# Substitutions in a minibinder against a Poaceae glycosyltransferase domain protein

The target is an alpha 1,4-glycosyltransferase domain-containing protein from Poaceae.

Target sequence: MAGRYGGIYLDSDIIVLKPLKSLRNSIGTVKEVSRGSSFSGAVLAFEKQSPFLLECLKEWYSTYDDTLIQWNGAELMTRVIRNHSDSDPNREHLEIQLEPSFTFYPINSTDINRYFSEPDSTAERAQHDALFSRILNYSTTFHFWNSITSSLVPESNSLVERILNHYCLHCLDVL

Starting binder: MLALESPEDFKRNFLYFDKDKDVFVVNAEDKDGKKFKFEGNDTRFHYKDEDGNEYTLELYLLN

Backbone model:
């Protein structure tokens, strides 16, 4: 279940760690070992009432052949970027800021499962502690990839459990 | 020399569509401030600097 807040779109498996800072057209990237870099639409941070978000919805409806509303990821956003420059001849082209993967998606889909488990050793725990601190310091959101992890329950002291607990304790500060 | 660049290799990346050239453009800047104007339509975006060095950025626009 996903929500839209002003000019911001978030998938239901996104945890907000910091106020979303972008007042402009920002989309995150995901870097995966097997695919390289691509867009992800799980977080879209645009200006309030952004025409880009409206155009994404229009494009989704015009190309959808099912009863459910779904974001078509990079392909949909790419079509909208291309078409937007045609529909606004009096303005500069639509320029999208591409955020590095750590900003919105600090753990990629291939790694996320391990972080639902407690670290196995003192060395791994230190690595998880360092990553936890890095995420809290430098990431704006955390994506736990529910489509992959829906059958997992975060173990006590796992990285994911710690992030979820931190969010719960600080939710008023983030919002 | 064929090294594929990633958006992660640059501190800033801006994507837009150039209607006149009918190509996507990624304006990128590395940590040293060198600017790259990659052009392409999917997966492989190309830039040639003033010294003749060629760079290729890997970015998937169409899954």
């Amino acid at each position: 279940m996903a929500g839209r807040y002003g000019g911001i779109y978030l998938d239901s498996d996104i945890i907000v760690l910091k106020p979303l800072k972008s007042l402009r057209n920002s989309i995150g990237t995901v870097k995966e070992v097997s695919r390289g870099s691509s867009f992800s639409g799980a977080v879209l941070a645009f200006e309030k009432q952004s025409p880009f978000l409206l155009e994404c919805l229009k494009e989704w409806y015009s190309t959808y052949d099912d009863t459910l509303i779904q974001w078509n990821g990079a392909e949909l956003m790419t079509r909208v970027i291309r078409n937007h420059s045609d529909s606004d001849p009096n303005r500069e082209h639509l320029e999208i800021q591409l955020e590095p993967s750590f900003t919105f998606y600090p753990i990629n889909s291939t790694d996320i499962n391990r972080y639902f488990s407690e670290p196995d050793s003192t060395a791994e725990r230190a690595q998880h502690d360092a990553l936890f601190s890095r995420i809290l310091n430098y990431s704006t959101t955390f994506h736990f990839w529910n489509s992959i992890t829906s059958s997992l329950v975060p173990e006590s002291n796992s990285l994911v459990e710690r992030i979820l607990n931190h969010y719960c304790l600080h939710c008023l500060d983030v919002l | 020399m064929l090294a594929l660049e990633s958006p992660e290799d640059f501190k800033r990346n801006f994507l837009y569509f150039d209607k006149d050239k009918d190509v996507f453009v990624v304006n990128a800047e590395d940590k040293d401030g060198k600017k790259f104007k990659f052009e392409g339509n999917d997966t492989r975006f190309h830039y040639k600097d003033e010294d003749g060095n060629e760079y290729t950025l890997e970015l998937y626009l169409l899954n």

All structures and outcomes here are computed predictions, and none is measured in an assay.

## The terminal loops and the strands

The binder is first altered by tyrosine in place of Leu62, and its predicted grip on the target tightens. In the C-terminal loop, leucine lies against target Glu75 and Thr78, while tyrosine touches Ser38, Ala74 and Glu75. The larger, hydroxyl-bearing ring may suit this partly polar patch. This variant becomes the parent sequence, the baseline for comparison.

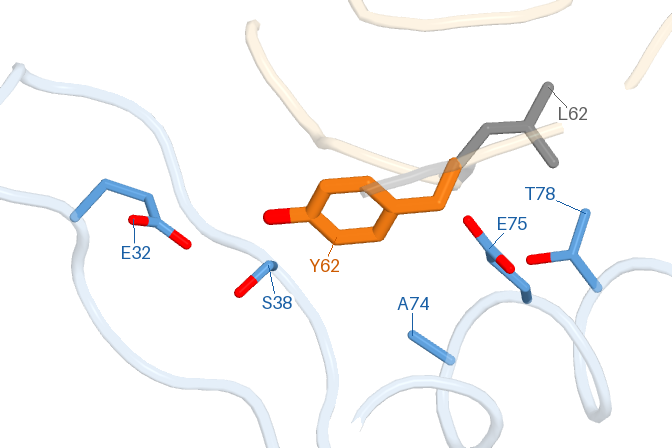
Tyrosine in place of Leu62 near target Ser38, Ala74, Glu75 and Thr78, with the old side chain gray, the new one orange and target residues blue. Only one of the repeated predictions is pictured each time, with dashes for its possible hydrogen bonds; the description keeps to bonds found in a majority of the models.

Evaluating glutamine in place of both Pro7 and Phe24 suggests far poorer binding. In the parent sequence, the loop proline touches target Ser37, and the second-strand phenylalanine rests on Thr78, Ile81 and Arg82 of a target helix. The variant cannot be placed reliably. Both substitutions trade nonpolar surface for an amide, but their effects cannot be separated.

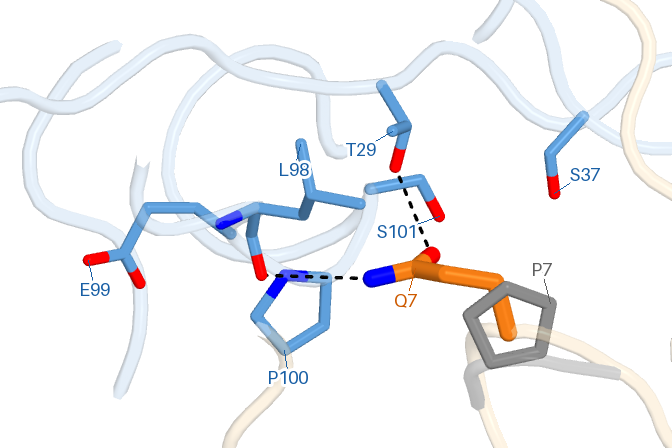
Glutamine in place of Pro7, with target Thr29, Ser37, Leu98 and Pro100.

The next step tests asparagine in place of Leu15 and glutamate in place of Asp22, and the computed verdict is a large loss. Leu15, in the first strand, sits against target Phe39 and Leu98, while Asp22 forms a salt bridge with target Arg82. Again no dependable binding arrangement emerges. Glutamate keeps the charge, so a polar asparagine among hydrophobic neighbours is the likelier, though untested, cause.

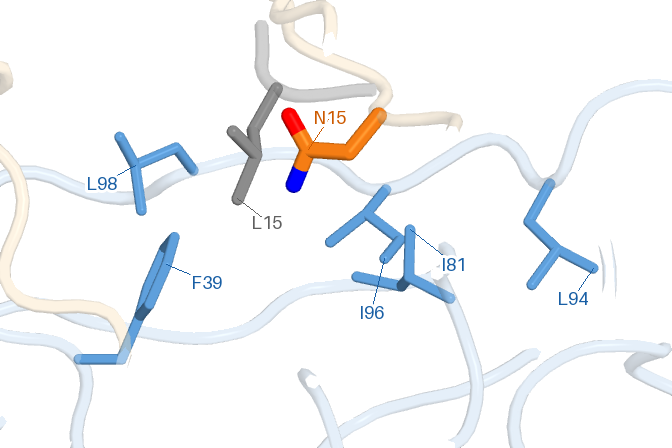
Asparagine in place of Leu15, with target Phe39, Ile81, Ile96 and Leu98.

Once tryptophan is introduced in place of Leu61, the modelled interaction weakens sharply. This loop leucine touches target Phe39 and makes a backbone hydrogen bond to Thr78. Tryptophan touches both but loses that bond, and a new backbone bond between binder Tyr60 and target Phe39 does not compensate. The bulky indole may force the loop to adjust.

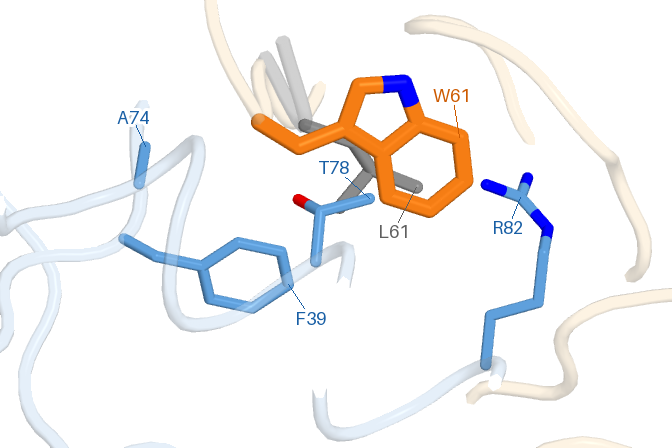
Tryptophan in place of Leu61, with target Phe39, Ala74, Thr78 and Arg82.

## The N-terminal loop and the first strand

Should lysine in place of Ser6 and methionine in place of Phe14 be adopted, the target is expected to be held more weakly. Ser6 hydrogen-bonds to target Ser37, whereas lysine lies against the like-charged Lys31. Methionine keeps the phenylalanine's contacts with target Glu95 and Gln97 and adds Ile96. Binder Glu8 gains a salt bridge with target Lys31 but leaves Pro100 and Ser101. This rearrangement of the loop may explain the loss, although neither substitution is isolated.

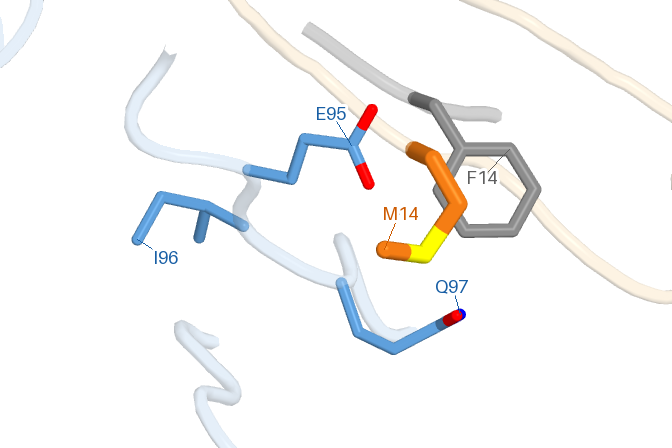
Methionine in place of Phe14, with target Glu95, Ile96 and Gln97.

The binder is next altered by aspartate in place of Glu8 and alanine in place of Asn13, which tightens its predicted grip. Aspartate keeps both hydrogen bonds to target Ser101 and the contact with Pro100, leaves Lys31, and fits against Ser101. Alanine preserves the packing and backbone pairing with target Leu98. Binder Pro7 and Leu61 also gain contacts, with target Thr29 and Thr78 respectively. Shorter side chains may let the surfaces settle closer, but the credit belongs to the pair, and both enter the parent sequence.

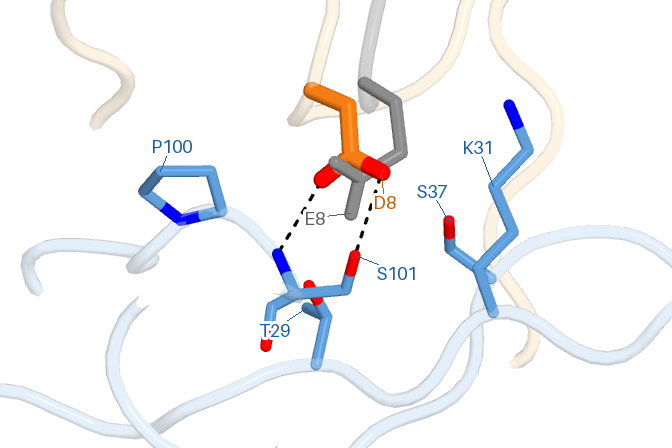
Aspartate in place of Glu8, with target Thr29, Lys31, Pro100 and Ser101.

## The loop at position 43 and the strands

Assessing methionine in place of Thr43 suggests essentially unchanged binding. Neither side chain makes lasting contact with the target from this loop, which probably explains the indifference. The parent sequence keeps its threonine.

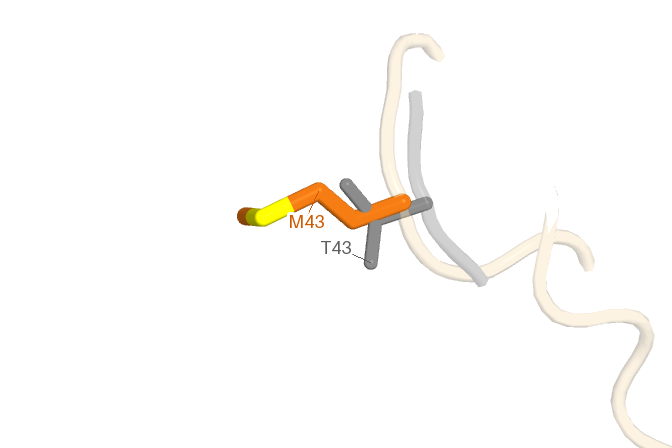
Methionine in place of Thr43, with no target residue near enough to be drawn.

The following step tests leucine in place of Phe24, and the computed verdict is a large loss. Phenylalanine spans target Thr78, Ile81 and Arg82, but leucine reaches only Thr78. The binder shifts, and its Leu61 and Tyr62 lose their packing against target Thr78. Hydrophobicity alone seems insufficient, and the breadth of the ring probably seats the binder on this helix.

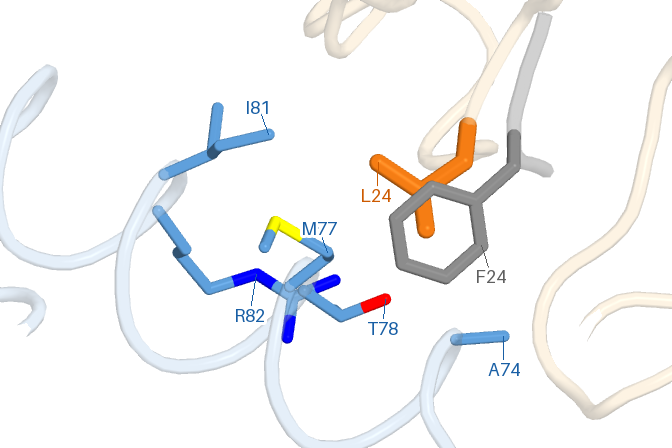
Leucine in place of Phe24, with target Thr78, Ile81 and Arg82.

Once leucine is introduced in place of Phe14, the modelled interaction persists at about the same strength. Leucine keeps the contact with target Gln97 and gives up Glu95. A ring appears dispensable against these polar neighbours, but with no gain the parent sequence stands.

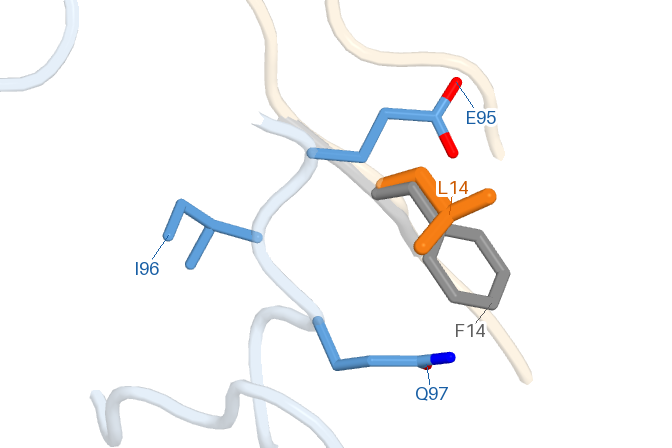
Leucine in place of Phe14, with target Glu95, Ile96 and Gln97.

Should lysine be adopted in place of Tyr16, the target is predicted to be held more weakly. This first-strand tyrosine rests on target His93, while lysine lies against Glu95 without forming a salt bridge. Contact between the two rings is apparently worth more than proximity to an opposite charge.

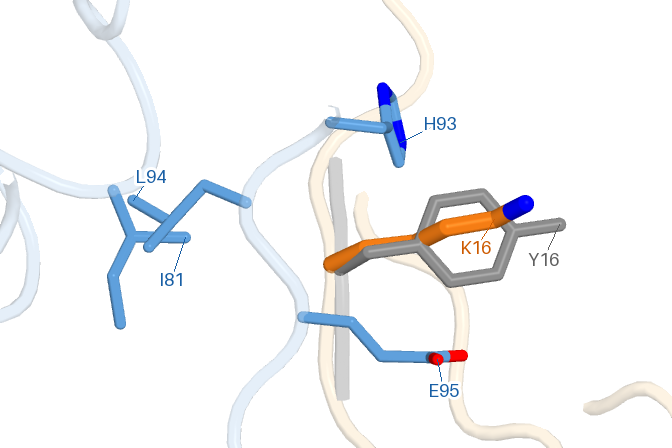
Lysine in place of Tyr16, with target His93, Leu94 and Glu95.

## The surface around target Phe39, Thr78 and Arg82

The binder is now altered by leucine in place of Phe24 and isoleucine in place of Leu61, and its predicted grip loosens greatly. Leu24 again reaches only target Thr78. Ile61 keeps target Phe39 but trades Thr78 for Gly73 and Ala74, and its backbone hydrogen bond moves to Gln70. Leu24 alone already gives a large loss, so this step shows only that isoleucine does not rescue it.

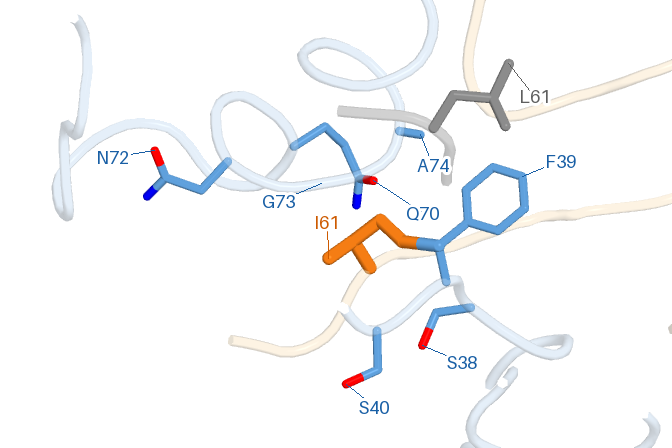
Isoleucine in place of Leu61, with the old binder laid onto the new pose near target Phe39, Gln70, Gly73 and Ala74.

Evaluating valine in place of Leu61 suggests poorer binding. Valine retains the contact with target Phe39 and the backbone bond to Thr78, but no longer packs against that threonine, and neither does binder Tyr62. Valine seems too short and tryptophan too bulky, which points to a site matched to leucine.

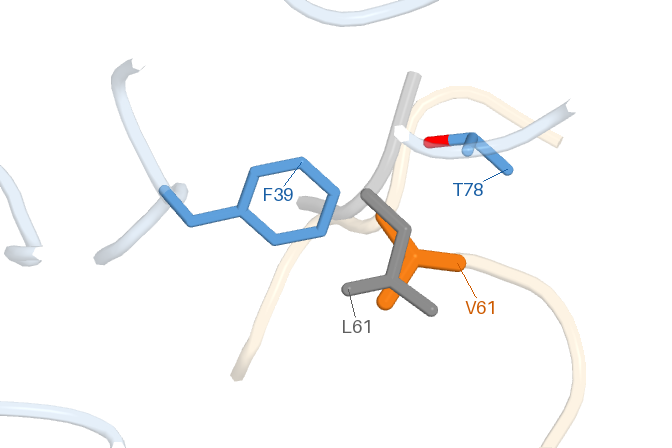
Valine in place of Leu61, with target Phe39 and Thr78.

A further step combines leucine in place of Phe17 with methionine in place of Thr43, and the computed verdict is a loss. Leu17, in the first strand, still touches target Arg82, but the binder shifts, bringing Met43 against target Ala74 and Met77. Binder Pro7, Ala13 and Leu15 lose their packing with target Ser37, Leu98 and Phe39 respectively. Since Met43 alone is neutral, removal of the ring is the likelier cause.

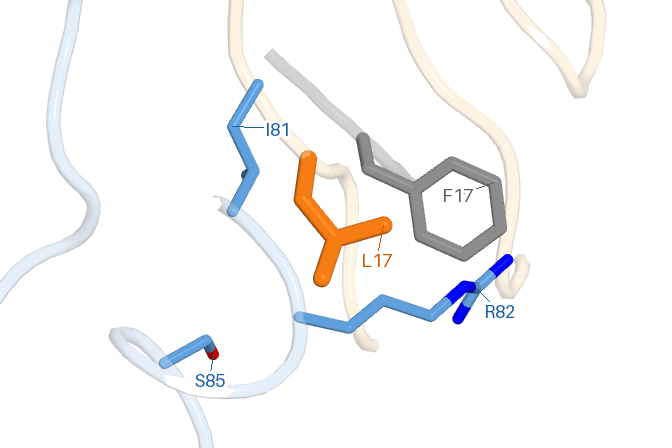
Leucine in place of Phe17, with target Ile81, Arg82 and Ser85.

Once isoleucine in place of Leu15 and lysine in place of Phe17 are introduced, the modelled interaction weakens sharply. Isoleucine preserves the contacts with target Phe39 and Leu98 and the backbone pairing with Ile96. Lysine gains contacts with target Ser85 and His93 but puts a positive charge beside Arg82, which loses its salt bridge to binder Asp22. Repulsion is a plausible explanation, although a cost from isoleucine is not excluded.

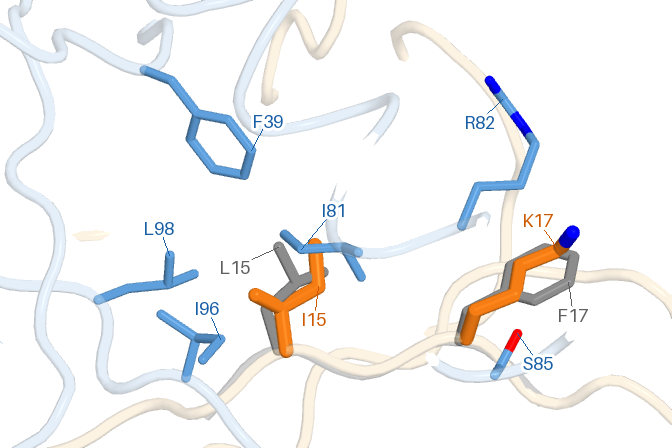
Isoleucine in place of Leu15 and lysine in place of Phe17, with target Phe39, Arg82, Ser85 and Leu98.

Should phenylalanine in place of Lys19 and leucine in place of Phe24 be adopted, the target is expected to be held far more weakly. The loop lysine hydrogen-bonds to target Ser85 and the backbone of His84, whereas phenylalanine only rests on Ser85. Leu24 touches target Ala74 and Thr78 but misses Ile81 and Arg82. The binder shifts, and its Leu61 leaves target Phe39 and Thr78. Leu24 could account for the loss, so the effect of Phe19 remains unknown.

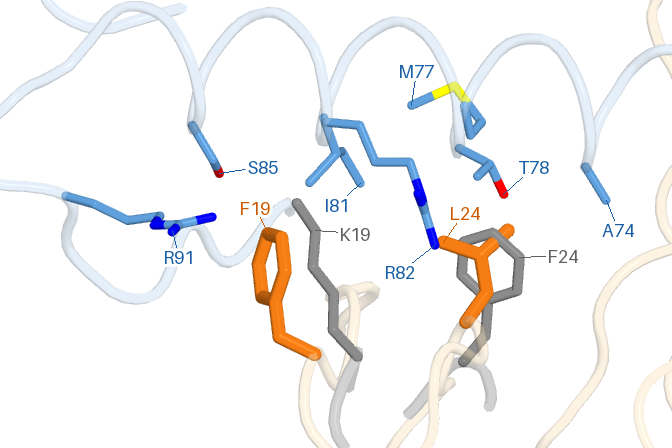
Leucine in place of Phe24 and phenylalanine in place of Lys19, with target Thr78, Ile81, Arg82 and Ser85.

The binder is then altered by valine in place of Leu15 and leucine in place of Phe17, and its predicted grip loosens greatly. Valine keeps target Leu98 and the backbone pairing with Ile96 but falls short of Phe39. Leu17 keeps target Arg82 and adds Ser85. The loss exceeds that of the earlier Leu17 variant, hinting that reaching target Phe39 matters, though valine is not tested alone.

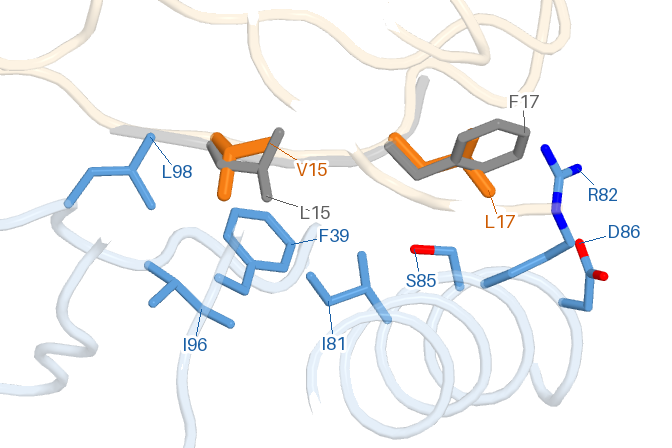
Valine in place of Leu15 and leucine in place of Phe17, with target Phe39, Arg82, Ser85 and Leu98.

## The N-terminal loop

Assessing leucine in place of Asp8 suggests far poorer binding. Aspartate hydrogen-bonds to the side chain and backbone of target Ser101, while leucine cannot make such bonds with its side chain and has no persistent target contact. The binder shifts, pulling its Pro7 from target Thr29 and Ser37 and its Leu15 from target Phe39. A carboxylate here, whether aspartate or glutamate, appears to anchor the loop.

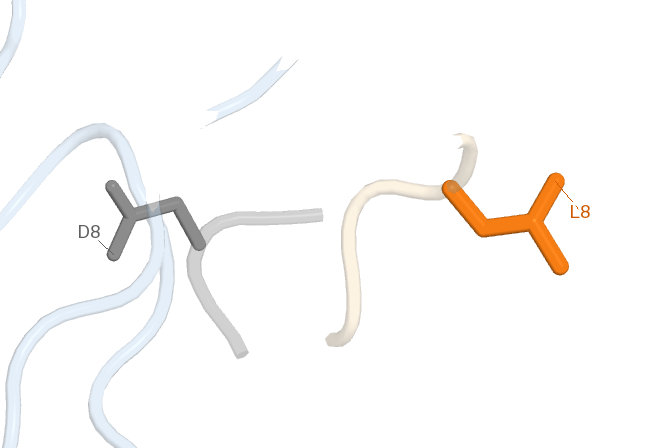
Leucine in place of Asp8, with the old binder laid onto the new pose and no target residue near enough to be drawn.

Another step pairs isoleucine in place of Pro7 with methionine in place of Thr43, and the computed verdict is a gain. Isoleucine keeps target Ser37 and exchanges Thr29 for the hydrophobic Leu98, against which binder Ala13 no longer packs. Binder Glu58 gains a backbone hydrogen bond with target Ser37. Met43 stays clear of the target and is neutral alone, so nonpolar packing by isoleucine probably supplies the benefit. Both substitutions are carried forward.

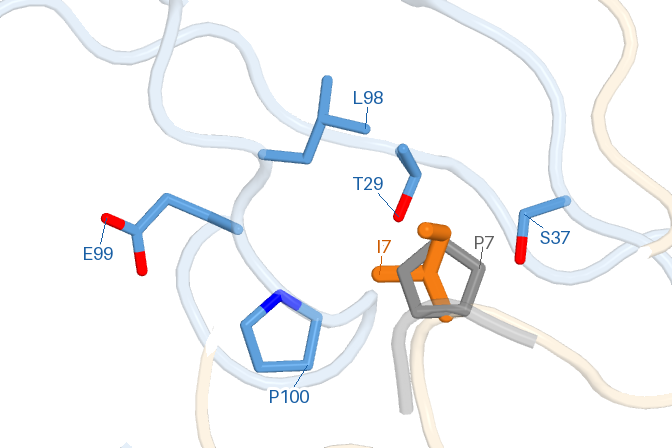
Isoleucine in place of Pro7, with target Thr29, Ser37 and Leu98.

## The resulting interface

The best design carries Ile7, Asp8, Ala13, Met43 and Tyr62. Its interface is modelled with confidence, and its predicted binding is far better than that of the starting binder.

Final binder: MLALESIDDFKRAFLYFDKDKDVFVVNAEDKDGKKFKFEGNDMRFHYKDEDGNEYTLELYLYN

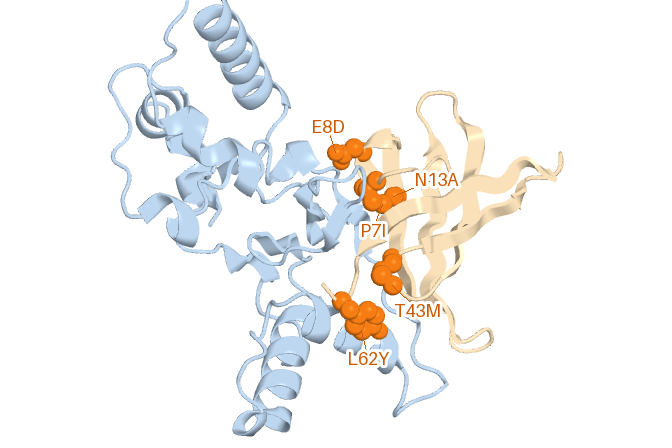
The final complex, with the target pale blue, the binder pale orange and the side chains that differ from the start as orange spheres.

The predictions favor a binder that pairs its backbone with two target strands, through positions 13 and 15 at target Leu98 and Ile96, and positions 58 and 60 at target Ser37 and Phe39. On this frame they favor closely fitted nonpolar side chains: Phe24 across target Thr78, Ile81 and Arg82, Leu61 against target Phe39 and Thr78, and, on evidence from paired substitutions, Leu15 at target Phe39 and Leu98 and Ile7 at target Leu98. Rings are also preferred at binder positions 16 and 62, and probably 17.

The favored polar features are a carboxylate at binder position 8 for target Ser101 and, less directly tested, Ser6 for target Ser37 and Asp22 for target Arg82. Binder positions 14 and 43 tolerate leucine and methionine respectively. The predictions argue against shrinking Phe24, changing the size of Leu61, or putting leucine at position 8 or lysine at 16. More tentatively, they disfavor a polar or short side chain at 15 and a positive charge beside target Arg82.